# Nanobody interface with a Rhodobacterales universal stress protein

An aspartate on a helix of the target, a universal stress protein from Rhodobacterales, anchored the starting nanobody by hydrogen bonding to its CDR2 backbone. All structures and effects here came from computer prediction, and none was confirmed by experiment.

Target sequence: MYKHILVPIAPDHNPQTGEAMEIAQSLLADGGKITAITVIEPIPGYVATYIPEGMAEQQREDMVAQLKADLGGVKNADAHLVTGHPGTVIVDYSNEHGIDCIVIASHKPELQDFFLGSTAARVVRHARCAVHVIR

Starting nanobody: QVQLVESGGGLVRTGGSLRLSCAASGSISRIYSMKWYRQAPGLQREWIATIGTFLPNRYASSVEGRFTGSRENEETVYLYLNNLEPEDTAVYYCEVTNVRTGQSYWGQGTQVTVSS

Numbering is sequential along each chain. That aspartate, target D70, lay beside a largely nonpolar patch formed by P11, M21, M63, L67 and L71. All mutations were in the binder, and each variant was compared with the parent sequence, the best design up to that point.

## CDR2 and the surface around target D70

G52N replaced a glycine that only grazed target D70. Once it was adopted, the binder was predicted to bind more tightly. N52 packed against D70, probably filling space that glycine had left empty. Binder V99 also gained contact with target A69, while R58 lost a hydrogen bond to the target G72 backbone and R100 lost its packing on Q58. G52N entered the parent sequence.

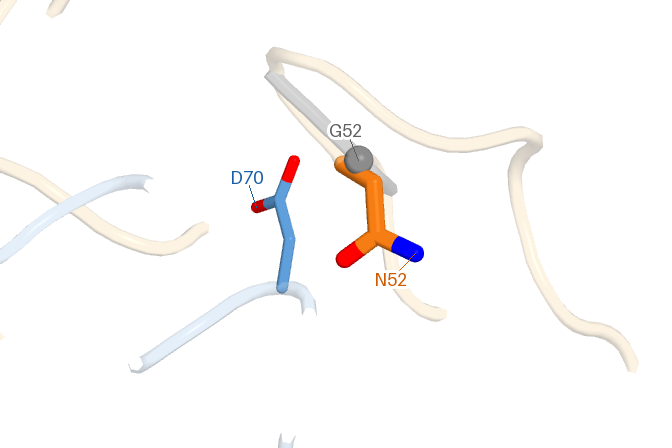
G52N beside target D70, with the old side chain in gray, the new one in orange and target residues in blue. In every panel, a dashed line is a polar contact in that particular model; only those that persist from model to model count as bonds in the text.

F54L changed a ring that rested on target I9, P11, Q66, L67 and D70. For this variant, the model expected binding to fall. L54 kept the backbone hydrogen bond to D70 but no longer packed on I9 or D70, although binder L55 picked up I9. Leucine was probably too small to fill the pocket, and F54 stayed.

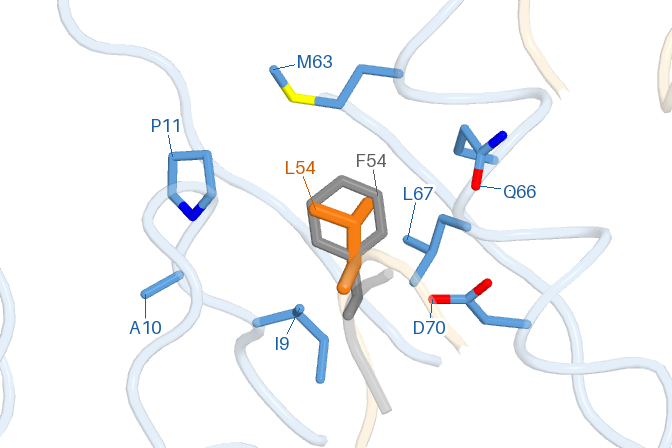
F54L among target I9, P11, M63, Q66, L67 and D70.

The next variant paired R30N with F54N. R30 had brushed target Q59, D62 and Q66, while F54 occupied its pocket. In silico, the pair lowered affinity sharply and was dropped. No reliable pose emerged. A polar amide among nonpolar residues was a plausible cause, but the mutations were not separated here.

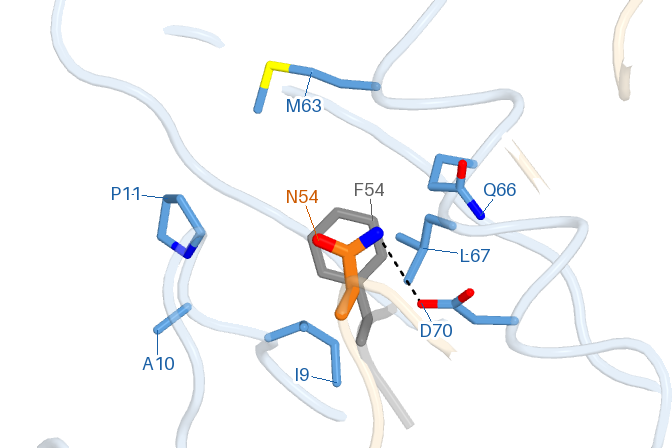
The F54N position with target I9, P11, M63, Q66, L67 and D70.

P56L altered a proline that lay against target G18. It was expected to improve binding. L56 kept that contact and also reached E22, suggesting that the longer side chain covered more of this helix. The mutation was carried forward.

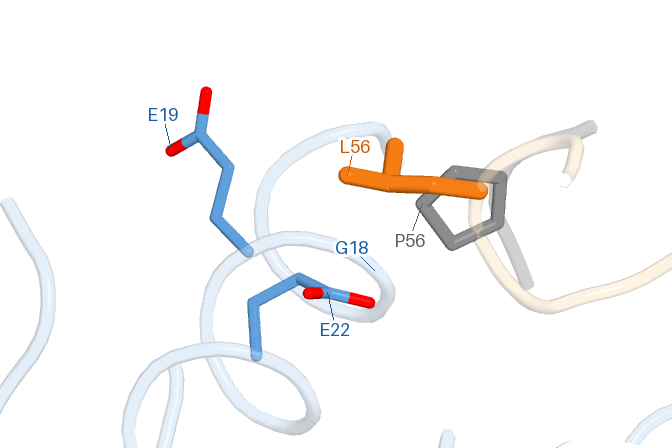
P56L next to target G18, E19 and E22.

N52Y put an aromatic ring where asparagine packed on target D70. It was expected to weaken the complex greatly, so N52 remained. Y52 still touched D70, and binder R30 gained a hydrogen bond to the target P11 backbone. However, L55 lost its backbone hydrogen bond to D70, F54 left M63 and R58 left G73. The bulky ring probably pushed CDR2 out of place.

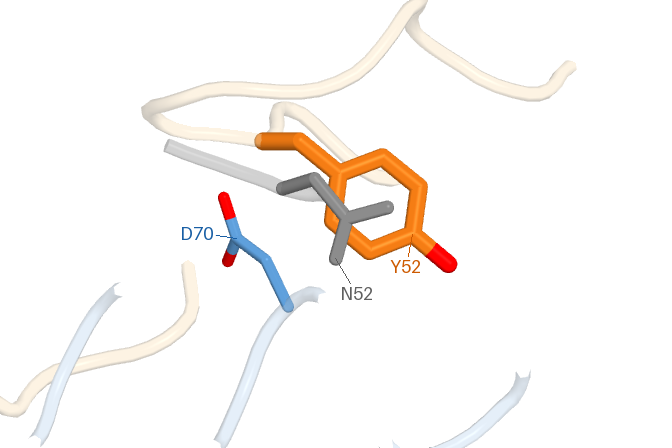
N52Y beside target D70.

## The flanking loops and the CDR2 backbone

I28N and S33T changed two CDR1 residues with no lasting target contact. Against the parent sequence, predicted binding was about equivalent. N28 stayed off the interface, and T33 only skimmed target Q66 and A69, apparently too lightly to matter. The pair was not adopted.

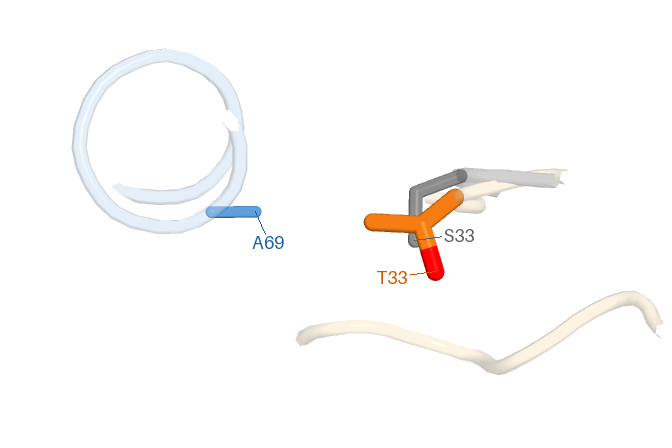
S33T near target A69.

T53L replaced a threonine whose backbone hydrogen bonded to target D70. With leucine there, the binder was predicted to bind far more loosely, and T53 was kept. The model could not place the variant with confidence. A larger, wholly nonpolar side chain may have fitted poorly in this polar spot.

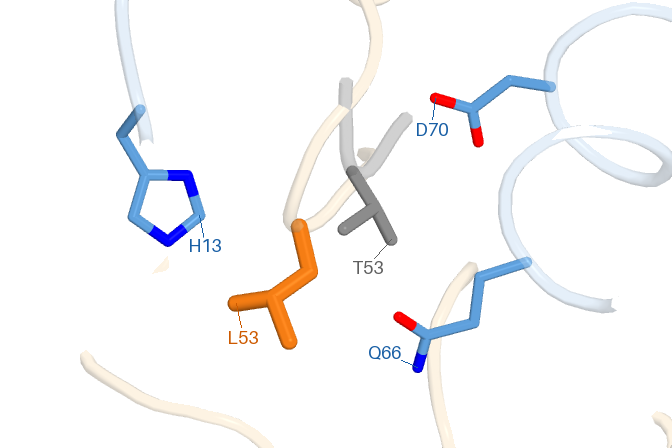
T53L laid onto the earlier design's pose, with target H13, Q66 and D70.

I28N returned alongside N98D in CDR3; neither original residue touched the target consistently. For this pair, the model expected binding to rise. The new residues made no steady contact either, so the contacts did not explain the gain. Both joined the parent sequence, and neither could be credited alone.

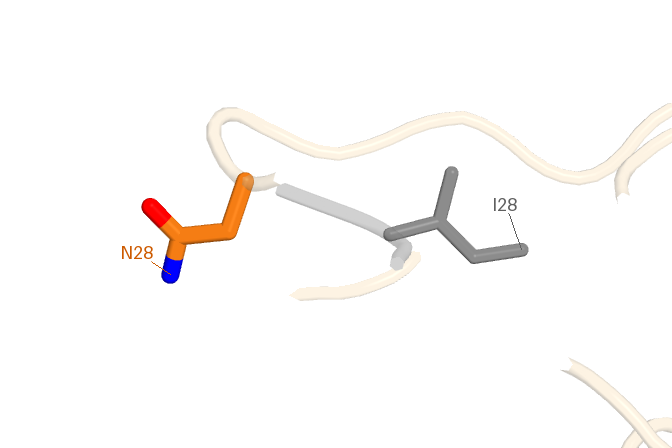
I28N, with the old binder laid onto the new pose and no target residue close enough to draw.

R58T shortened an arginine at the end of CDR2 that then formed a salt bridge with target E22 and packed on G73. In silico, it reduced affinity substantially. T58 held no contact, presumably because it lacked arginine's reach and positive charge. R58 was retained.

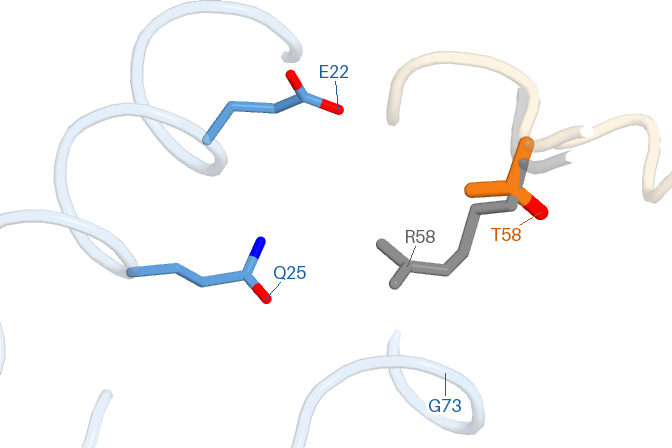
R58T with target E22, Q25 and G73.

I31F and Y32G came together in CDR1, where I31 packed on target D62 and Q66 and Y32 lightly touched Q66. The pair was expected to improve binding and passed into the parent sequence. F31 made a backbone hydrogen bond to Q66, while G32 grazed Q66 and A69. Binder R30 gained packing and a salt bridge with D62, and S33 a hydrogen bond to D70. T53 lost its hydrogen bond to Q66, and F54 its packing on D70. CDR1 seemed to have settled differently along the helix, though neither mutation was tested alone.

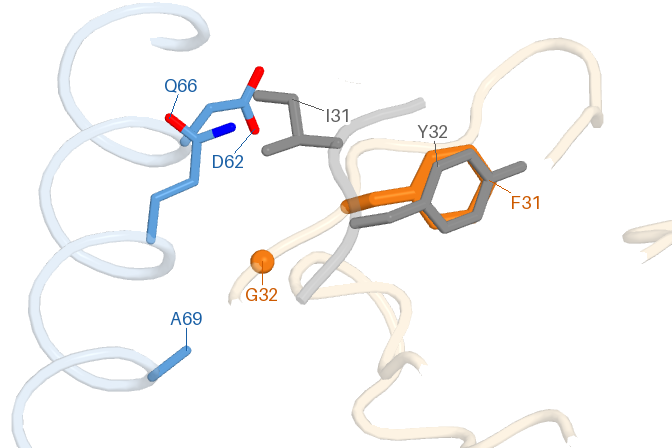
I31F and Y32G with target D62, Q66 and A69.

## The nonpolar pocket and target D62

F54N was then tried alone, at a stage when the ring packed on target I9, H13, M63, Q66 and L67. It was expected to weaken the complex severely and was discarded. N54 kept only the backbone hydrogen bond to D70. As with leucine, this suggested that the backbone bond could not compensate for a poorly filled pocket.

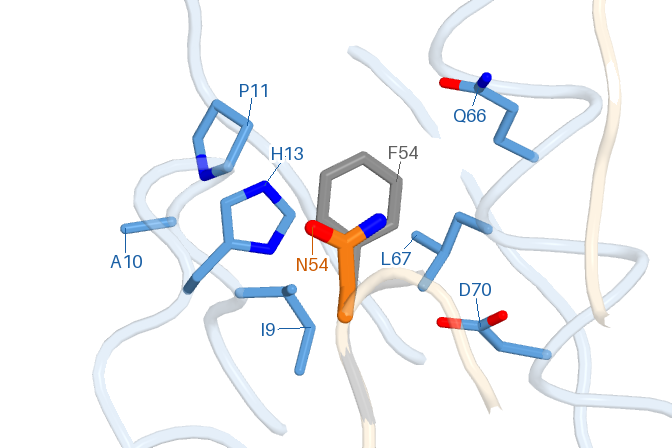
F54N among target I9, P11, H13, Q66, L67 and D70.

R30H and R100V replaced the arginines that formed salt bridges with target D62. R30 also packed on D62, and R100 on target Q58. Relative to the parent sequence, predicted binding was much weaker, and no dependable pose was found. Losing positive charge around D62 was the likely reason, though each arginine's share was unknown. Both arginines stayed.

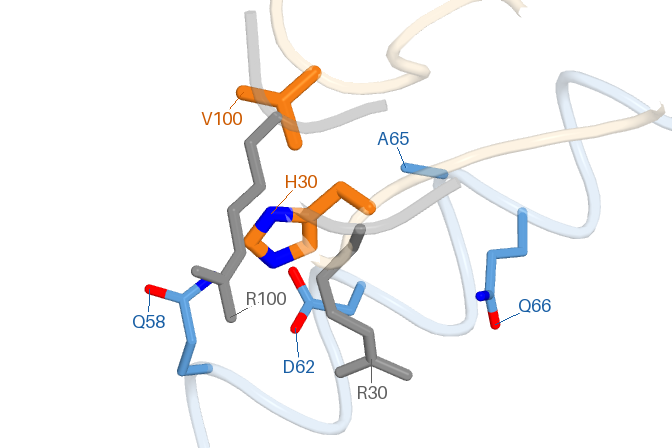
R30H and R100V laid onto the earlier design's pose, with target Q58, D62, A65 and Q66.

F54M and L55V changed the pocket ring and its neighbor, which packed on target M21, D70 and L71. With both in place, the binder was predicted to bind much more loosely. M54 still touched I9, M63 and L67 but lost H13 and Q66, and V55 no longer reached M21 or L71. Their backbone bonds to D70 survived, and binder T53 gained a hydrogen bond to it. Reduced packing probably outweighed that gain, and the pair was set aside.

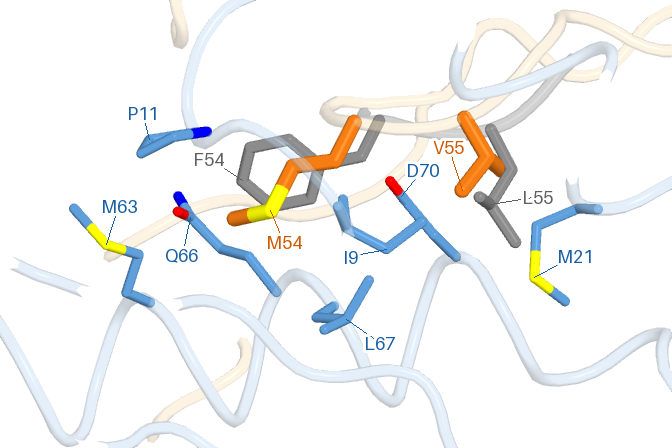
F54M and L55V with target I9, P11, M21, M63, Q66, L67 and D70.

## Backbone contacts with target H13, Q66 and D70

T53P changed a residue whose backbone by then hydrogen bonded to both target H13 and D70. The model expected binding to fall steeply and gave no trustworthy pose. Proline lacks a backbone NH and restricts loop shape, either of which could have disrupted these bonds. T53 remained.

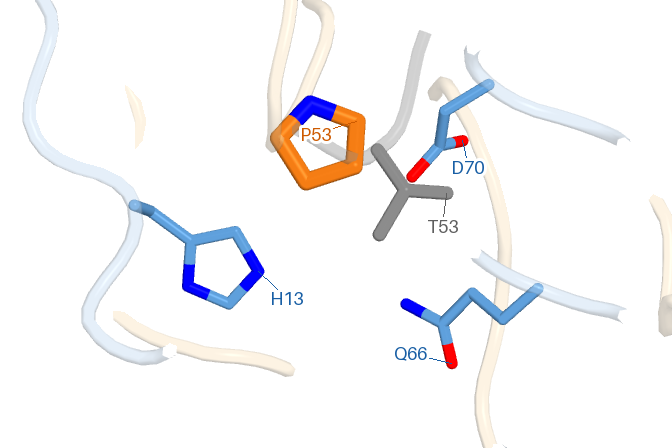
T53P laid onto the earlier design's pose, with target H13, Q66 and D70.

F31H swapped the ring of a residue whose only steady contact was a backbone hydrogen bond to target Q66. In silico, it lowered affinity and was not kept. H31 preserved that bond, so the contacts offered no explanation. The more polar ring may have suited the loop less well.

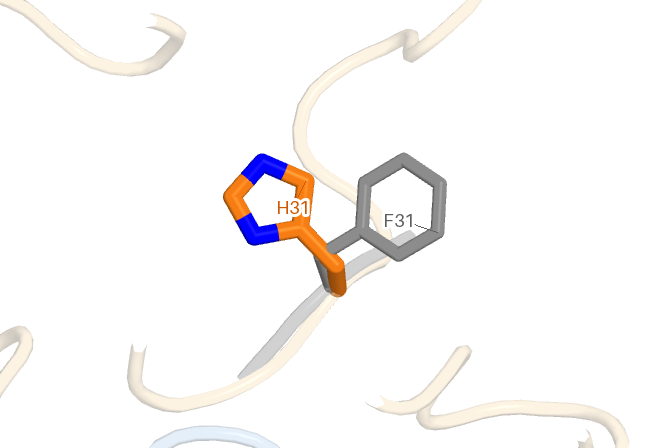
F31H, with no target residue close enough to draw.

F31L put an aliphatic side chain at the same Q66-bonded position. It was expected to leave binding about as it was, and F31 stayed. L31 also kept the backbone bond, suggesting that a nonpolar residue sufficed here even without a ring.

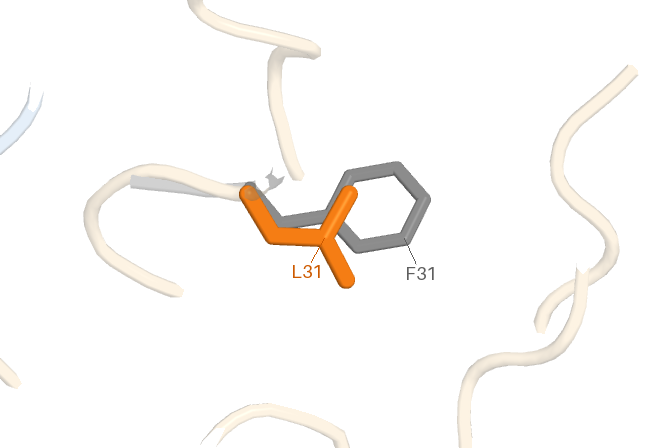
F31L, with no target residue near enough to be shown.

## The resulting interface

The best design carried I28N, I31F, Y32G, G52N, P56L and N98D. It had a confidently modelled interface and was predicted to bind far better than the starting nanobody.

Final sequence: QVQLVESGGGLVRTGGSLRLSCAASGSNSRFGSMKWYRQAPGLQREWIATINTFLLNRYASSVEGRFTGSRENEETVYLYLNNLEPEDTAVYYCEVTDVRTGQSYWGQGTQVTVSS

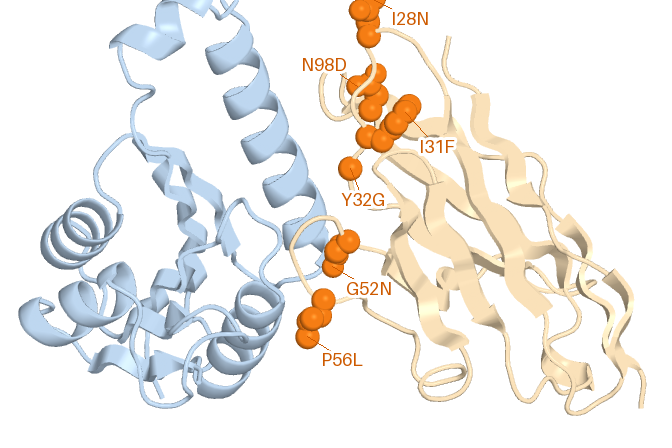
The whole final complex, with the target in pale blue, the binder in pale orange and side chains that differ from the start as orange spheres.

The predictions favored a CDR2 whose backbone at positions 53 to 55 hydrogen bonded to target D70, with threonine at 53 and a modest asparagine at 52. Phenylalanine at 54 best filled the pocket of target I9, H13, M63, Q66 and L67. Leucines at 55 and 56 covered M21 and L71, and G18 and E22, respectively. Arginine was preferred at 58, although its salt bridge to E22 was absent from the final model, where it packed on G73.

Outside CDR2, the predictions favored keeping arginines 30 and 100 facing target D62, and a nonpolar residue at 31 whose backbone bonded to Q66. They argued against a bulky ring at 52, leucine or proline at 53, smaller or polar residues at 54, threonine at 58, histidine at 31, and removing both arginines from around D62.